# Minibinder design against staphylococcal immunodominant antigen B

The target is immunodominant antigen B, a protein from Staphylococcus. The site is a face of strands and neighbouring loops, where aromatic residues lie among polar and charged ones.

Target sequence: MKKLTKITLSSVVALGTLFGVGYSIDNLHGNEAYAAQHQNVKPYYNYNGYTSKGTPSFVLDPAFINALKYDNFKINGVKIPYTTGKKAVPNAIKNVQKYDQTFAITNSNGTVARFVSFDANGKLTTKQLMKAYGNKLKLATNSQDIKVYVYNPNKQHYGIAFYTNKGKVQNIMIGHFAV

Starting minibinder, 77 residues: DLDYLFKKESIGMTVDELKKVIKKYSKGTFLLRPPNDDEENYQALFLFKYGKKFYQLIVTVKDGKITNVLISSRKLN

The two are predicted to dock like this:
């Protein structure tokens, strides 16, 4: 072994996994992301920080897309759980802005939302979406330069929607929706 | 500035009424409704382009009418 300092680890990686923890590439803006790669742990994703000051590239991360499939993620401490079957989706009781994301909050302590919406500010392209989502991404609306793409991971009316103008993503919505 | 006007004019409308108003200004209007059976109390999201700006409206509906709007706008990139 040539070097004692063979891998520089963040505080998150010091939890005992060198290759199983995802980090946000947007750390320059104080943003952080964590993901589980353990075999016996449900995929999860935890995003903290801004989305529009940097590039909200976490939505392209396979770890996030996988966590979305299991509705096992947080954005700035807020969960957006899937509600199944005959149960109505909970109504929002208030709108809360955390960082630059807007949450349609469903509970009194502000930790659960029906959906979150945030600006992508044209910093992602539809080509990047197609690369990350492949044929899972479906065109929901089309009006000249405006195209809305959706991914619903095995859960009707739950997933992620991308509002695009001229091949650039302007807004991202995650949660319960019907198009 | 339409930000103020849309926020002020939408209170008391139905979502369908607001949709008709926005469609006078923008062909690329996207309305995201909840997929549930509560047609009277919900949150909805309007996304649309007008001129060189992109608009986002998050509306609260109570008893079939819009009671609150969160609005943002910016130049398109």
């Amino acid at each position: 072994m040539k070097k004692l300092t063979k891998i520089t680890l963040s505080s998150v990686v010091a939890l005992g996994t060198l290759f199983g923890v995802g980090y946000s590439i947007d750390n320059l803006h104080g943003n952080e992301a964590y993901a589980a790669q353990h075999q016996n742990v449900k995929p999860y994703y935890n995003y903290n920080g801004y989305t529009s000051k940097g590039t909200p590239s976490f939505v392209l991360d396979p770890a996030f897309i996988n966590a979305l499939k299991y509705d096992n993620f947080k954005i700035n401490g807020v969960k957006i759980p899937y509600t199944t079957g005959k149960k109505a989706v909970p109504n929002a009781i208030k709108n809360v802005q955390k960082y630059d994301q807007t949450f349609a909050i469903t509970n009194s302590n502000g930790t659960v939302a029906r959906f979150v919406s945030f600006d992508a500010n044209g910093k992602l392209t539809t080509k990047q979406l197609m690369k990350a989502y492949g044929n899972k991404l479906k065109l929901a609306t089309n009006s000249q330069d405006i195209k809305v793409y959706v991914y619903n991971p095995n859960k009707q009316h739950y997933g992620i929607a991308f509002y695009t103008n001229k091949g650039k993503v302007q807004n991202i919505m995650i949660g319960h929706f019907a198009v | 500035d339409l930000d103020y006007l849309f926020k002020k004019e939408s209170i008391g409308m139905t979502v369908d009424e607001l949709k008709k108003v926005i469609k006078k200004y923008s062909k690329g209007t996207f309305l995201l409704r909840p997929p549930n059976d509560d047609e009277e109390n919900y949150q909805a999201l309007f996304l649309f382009k007008y001129g060189k700006k992109f608009y986002q409206l998050i509306v609260t509906v109570k008893d079939g009418k819009i009671t609150n709007v969160l609005i943002s706008s910016r130049k398109l990139n």

All complexes here are computer models, and the binding outcomes drawn from them are predictions, not measurements. Each variant is compared with the parent sequence, the best design up to that point.

## R74E+N77G

Binder R74, on strand 4, forms a salt bridge with target D119 and hydrogen bonds with N121 and Q170. Binder loop residue N77 also bonds to those last two. Replacing both is predicted to be harmful. The model cannot place this variant reliably, perhaps because an acid would repel D119 and glycine has no side chain to offer N121.

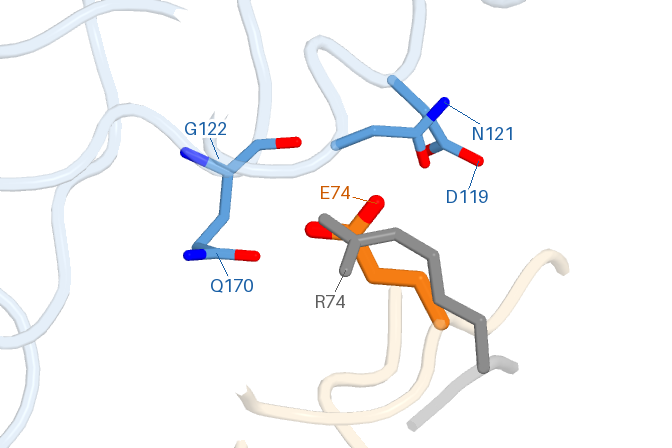
R74E near target D119, N121 and Q170, with the old side chain gray, the new one orange and target residues blue. These views use one predicted model apiece and draw its polar contacts as dashes; the text counts only contacts that most of the models share.

## F30R+R74L

Binder F30, on strand 1, rests against target T141, V148, Y163 and V179, while R74 pairs with D119. The prediction is strongly harmful, again with no reliable binding position. Putting charge on a largely nonpolar patch and removing it from a salt bridge could both contribute.

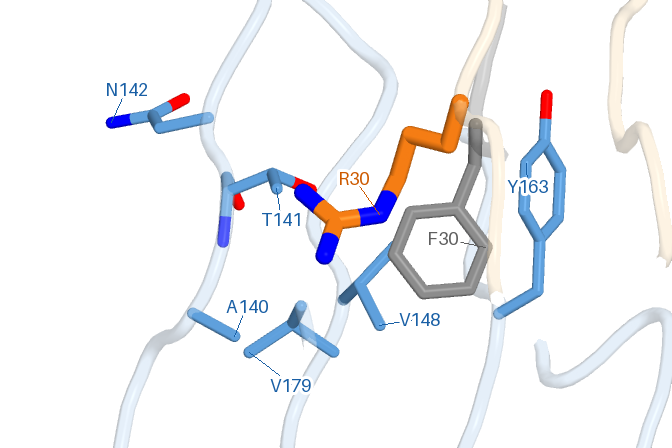
F30R near target T141, V148, Y163 and V179, with the variant laid onto the earlier design's pose.

## F30Y+N41Q+N77Q

Besides F30, this changes binder N41, whose backbone bonds to target N91, and N77, which bonds to N121 and Q170. The combination is predicted to be harmless but brings no gain, so the parent sequence stays. The binder shifts, Y30 keeps three of the ring's partners, and both glutamines lose their predecessors' hydrogen bonds. Those bonds appear dispensable.

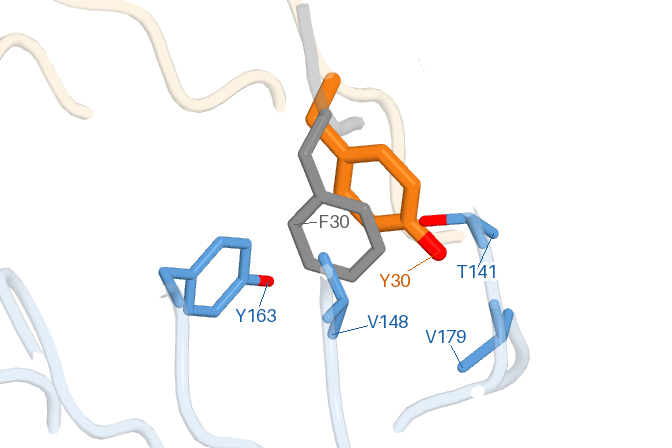
F30Y with target T141, V148, Y163 and V179.

## N36D+Q56A

Binder N36 is a loop residue with no lasting target contact, and Q56, on strand 3, hydrogen-bonds to target S117 and N171. This pair is predicted to be very helpful and enters the parent sequence. Neither new residue holds a contact, but binder K49 now lies against target I146 and is no longer close to the like-charged K166. Removing glutamine may let the surfaces settle together better, although the two changes are not tested separately.

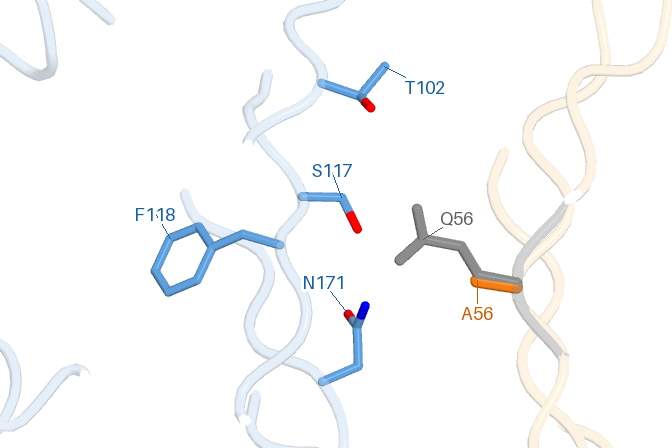
Q56A near target T102, S117 and N171.

## F30I+L31F+I58W

On binder strand 1, F30 covers the patch around target V148 and L31 grazes A178 and V179. I58, on strand 3, meets target T102 and F115. Predicted to be helpful, all three changes carry forward. I30 keeps T141, V148 and Y163, F31 only brushes A178, and W58 extends its reach to N95 and S117. The broad indole plausibly covers this face better, though the credit belongs to the set.

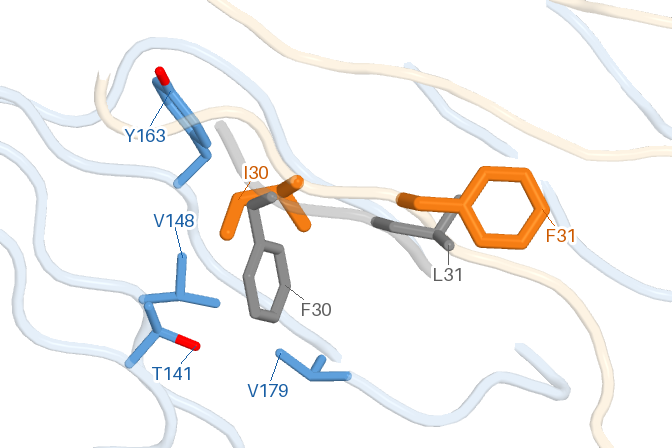
F30I and L31F near target T141, V148, Y163 and V179.

## Q43E+L47M

On strand 2, binder Q43 contacts target A92, K94 and A104 and hydrogen-bonds to N95, while L47 lies on Y163 and N171. The result is predicted to be very harmful. M47 keeps leucine's partners, but E43 loses K94 and N95. A charge may be costly to bury where a neutral amide fits.

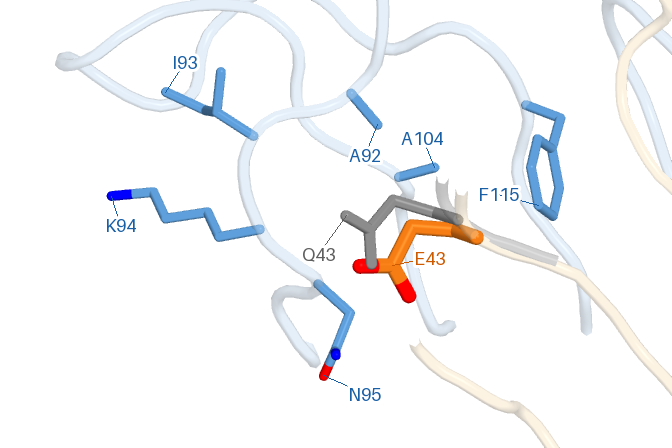
Q43E near target A92, K94, N95 and A104.

## Q43E+W58D

Binder Q43 and W58 both contact target N95, and the tryptophan also covers T102, F115 and S117. Making both acidic is predicted to be strongly harmful. E43 keeps the N95 hydrogen bond this time, so that bond alone is not enough. D58 touches T102 and bonds to S117 but leaves F115. Lost ring packing and partly buried charges are likely costs.

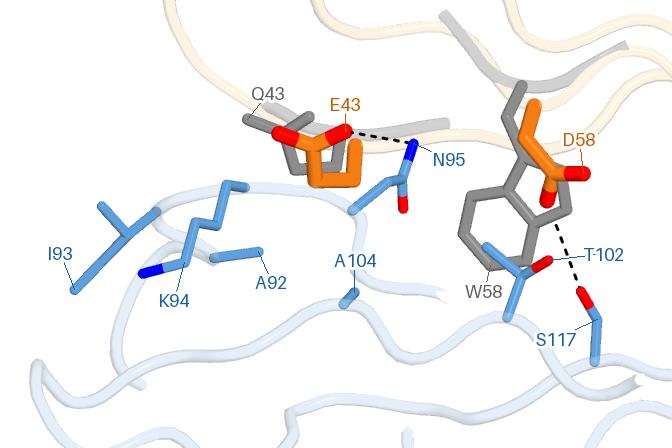
Q43E and W58D near target N95, T102, A104 and S117.

## R33V+Q43Y+L45W

Binder loop residue R33 bonds backbone to backbone with target A178, Q43 bonds to N95, and L45, on strand 2, lightly touches the area around F115 and M173. The models predict a very harmful effect. W45 gains packing on T102, F115, S117 and M173, but Y43 loses N95 and V33 loses the backbone bond. The two large rings may crowd the interface.

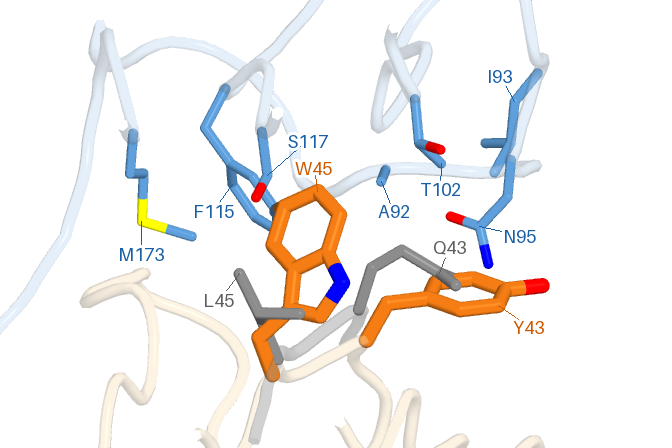
Q43Y and L45W near target A92, I93, F115 and M173.

## F48L+K49L+F54R

Binder F48 skims target Y163, K49 touches I146, and F54, on strand 3, lies across Y163, Q170 and N171. Together these changes are predicted to be highly harmful. L48 makes no stable contact, and L49 adds N165. R54 trades the ring's packing for a salt bridge to D119, while binder R74 loses its bonds to Q170. A second arginine may disturb the network held by the first.

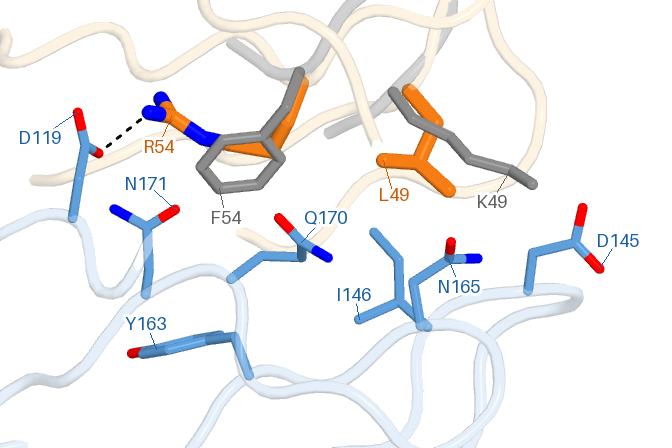
F54R and K49L near target D119, I146, Y163 and Q170.

## P34H+W58F

Binder P34 sits in a loop against target R114, F115 and H176, and W58 covers N95, T102, F115 and S117. This variant is predicted to be harmful. F58 keeps the same partners, and H34 even bonds to R114 and reaches H157 and F177, although binder P35 loses F177. Proline's rigidity or tryptophan's larger surface may matter more than added contacts.

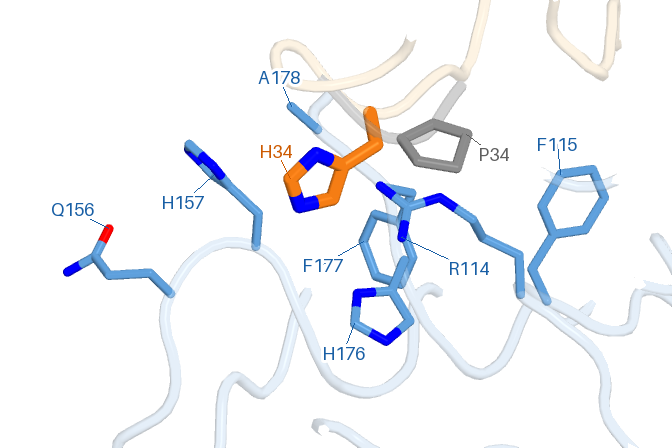
P34H with target R114, H157, H176 and F177.

## A44V+R74N

Binder A44, on strand 2, only grazes target F115, whereas R74 ties together D119, N121 and Q170. A large harmful effect is predicted. V44 has no persistent contact, and N74 merely touches D119. Asparagine probably lacks both the reach and the charge this spot needs.

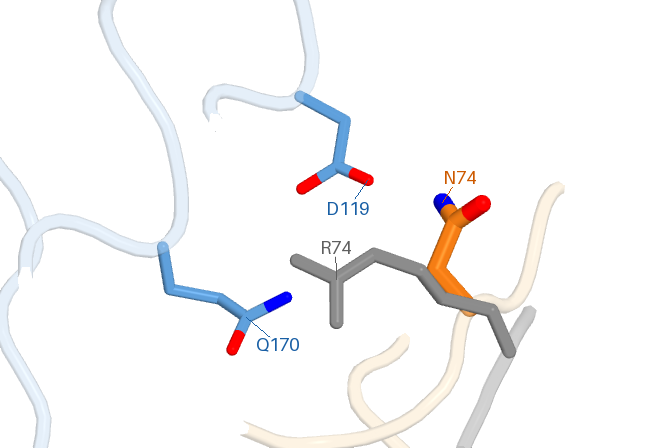
R74N near target D119 and Q170, with the old binder laid onto the new pose.

## Q43F+L76W

Binder Q43 hydrogen-bonds to target N95, and loop residue L76 rests on N165 and Q170. Two aromatic replacements are predicted to be very harmful. W76 keeps the same partners. F43 lies along target A92 to N95 but cannot hydrogen-bond, which again suggests that a ring is a poor substitute for the amide.

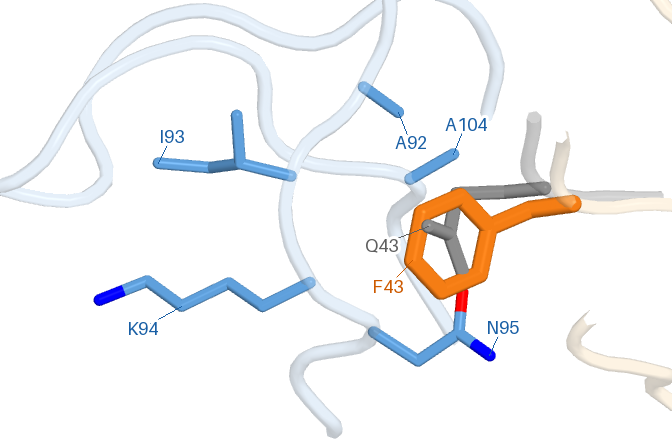
Q43F with target A92, I93, K94 and N95.

## A44W+W58L

Binder A44 has little more than a glancing contact with target F115, one of the residues W58 covers. The prediction here is harmful. The binder adopts a different pose, with W44 making no consistent contact and L58 meeting N95, A104 and F115 but not T102 or S117. Either added bulk or the missing indole could drive the move.

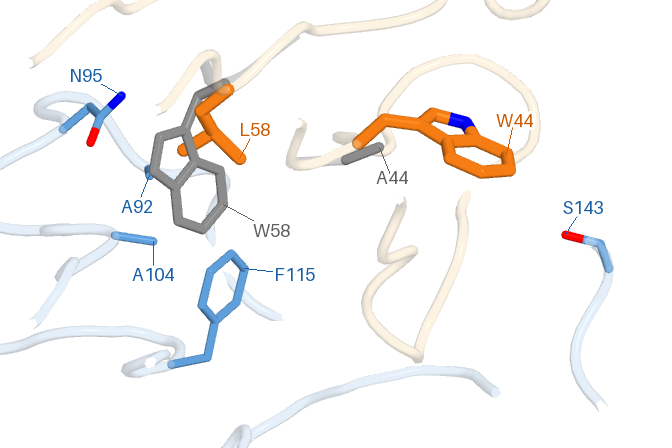
W58L and A44W near target N95, A104 and F115, with the old binder laid onto the new pose.

## F48A+V59I

Binder F48 and V59 are marginal to the interface, brushing target Y163 and N95 respectively. Changing them is predicted to be harmful. The same faint contacts remain and do not explain the result. Losing phenylalanine might weaken the binder's own fold.

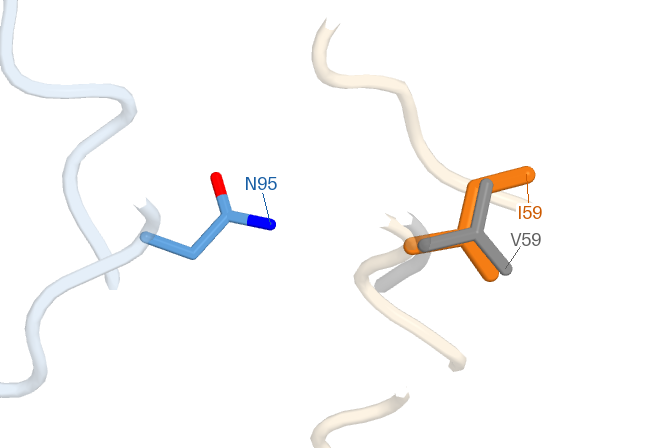
V59I near target N95.

## P34V+W58T

Binder P34 and W58 both contact target F115, with the proline also on R114 and H176. Their replacement is predicted to be harmful. V34 keeps only H176, and T58 loses S117. A looser loop and a smaller covering surface are both plausible causes.

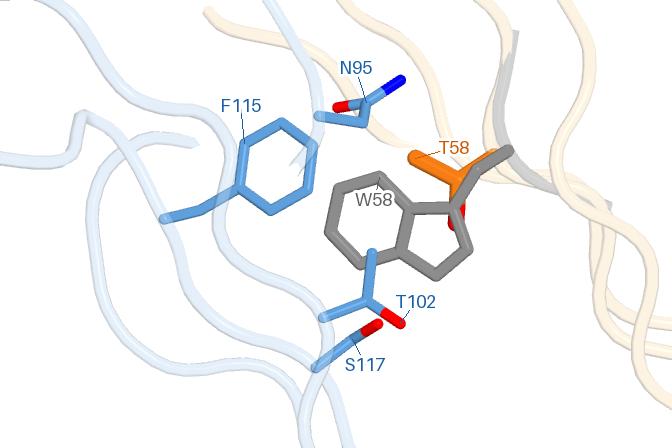
W58T near target N95, T102, F115 and S117, with the old binder laid onto the new pose.

## R33E+R74E

Binder R33 makes its backbone bond to target A178, and R74 its salt bridge to D119. Reversing both charges is predicted to be severely harmful. E33 touches A178 without the bond, and E74 sits near D119 with none of arginine's hydrogen bonds. Repulsion between the acids probably adds to the loss.

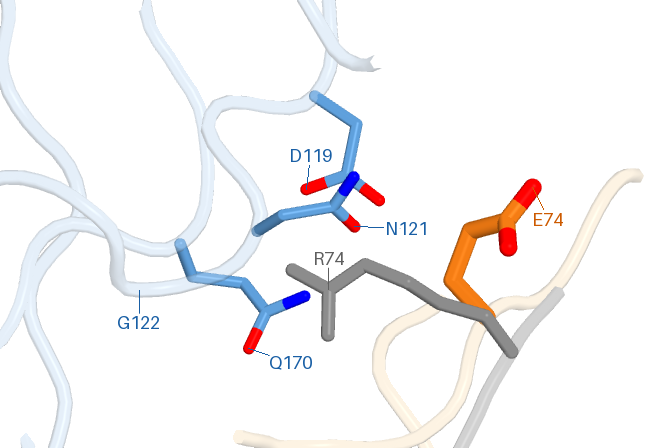
R74E near target D119, N121 and Q170.

## P35K+L70M

Binder P35 lies against target H157, F177 and A178, and L70, on strand 4, touches N95. These changes are predicted to be harmful. M70 keeps N95, while K35 gains a backbone bond to R114 but retains only H157 of proline's partners. A compact ring seems to suit this loop better than a flexible, charged chain.

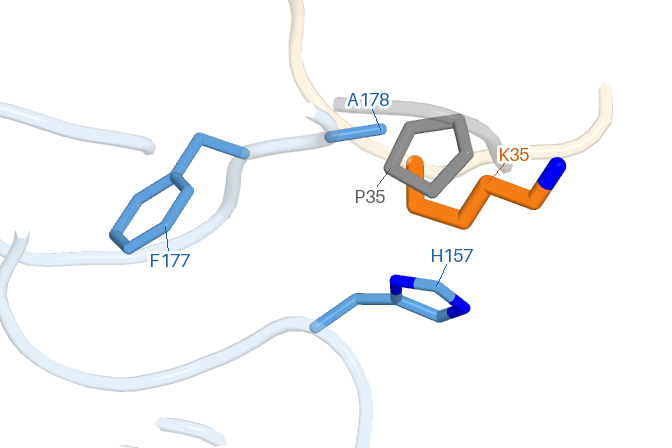
P35K near target H157, F177 and A178.

## D38Y+L76I

In two binder loops, D38 hardly reaches target N91 and L76 rests on N165 and Q170. The pair is predicted to be helpful and joins the parent sequence. Y38 packs against N91, and I76 keeps leucine's partners. Binder D37 gains a bond to the target's A92 backbone, while R33 loses its bond to A178. A closer fit around N91 may explain the gain, though neither change is isolated.

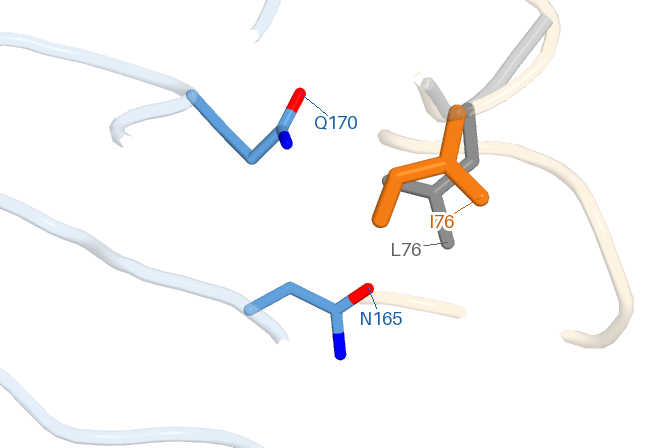
L76I with target N165 and Q170.

## The best design

The best design carries F30I+L31F+N36D+D38Y+Q56A+I58W+L76I. It is predicted to bind far better than the start, with a confidently modelled interface.

Final sequence: DLDYLFKKESIGMTVDELKKVIKKYSKGTIFLRPPDDYEENYQALFLFKYGKKFYALWVTVKDGKITNVLISSRKIN

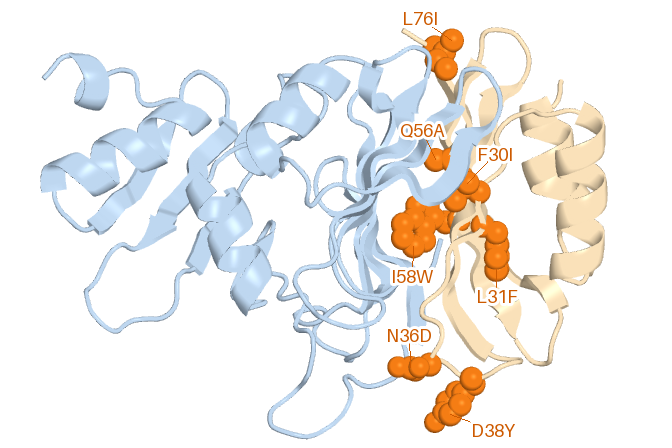
The final complex, with the target pale blue, the binder pale orange and side chains that differ from the start as orange spheres.

## What the target wants from a binder

The predictions favor arginine at binder position 74, pairing with target D119 and bonding to N121 and Q170. They also favor a neutral glutamine at 43 beside target N95, and tryptophan at 58 over T102, F115 and S117. Every variant replacing R74, Q43 or W58 fares worse, though always with other changes present.

Around target Y163, the models prefer uncharged packing from binder I30, L47 and F54, with some latitude at 30. Binder P34 and P35 suit the surface around target H176 and F177. Alanine at 56, tyrosine at 38 and isoleucine at 76 are favored as parts of helpful pairs.

The predictions argue against acids at binder positions 43, 58 and 74, rings at 43, arginine at 30 or 54, and replacing either loop proline. A new hydrogen bond or salt bridge is not expected to pay off when it displaces good packing.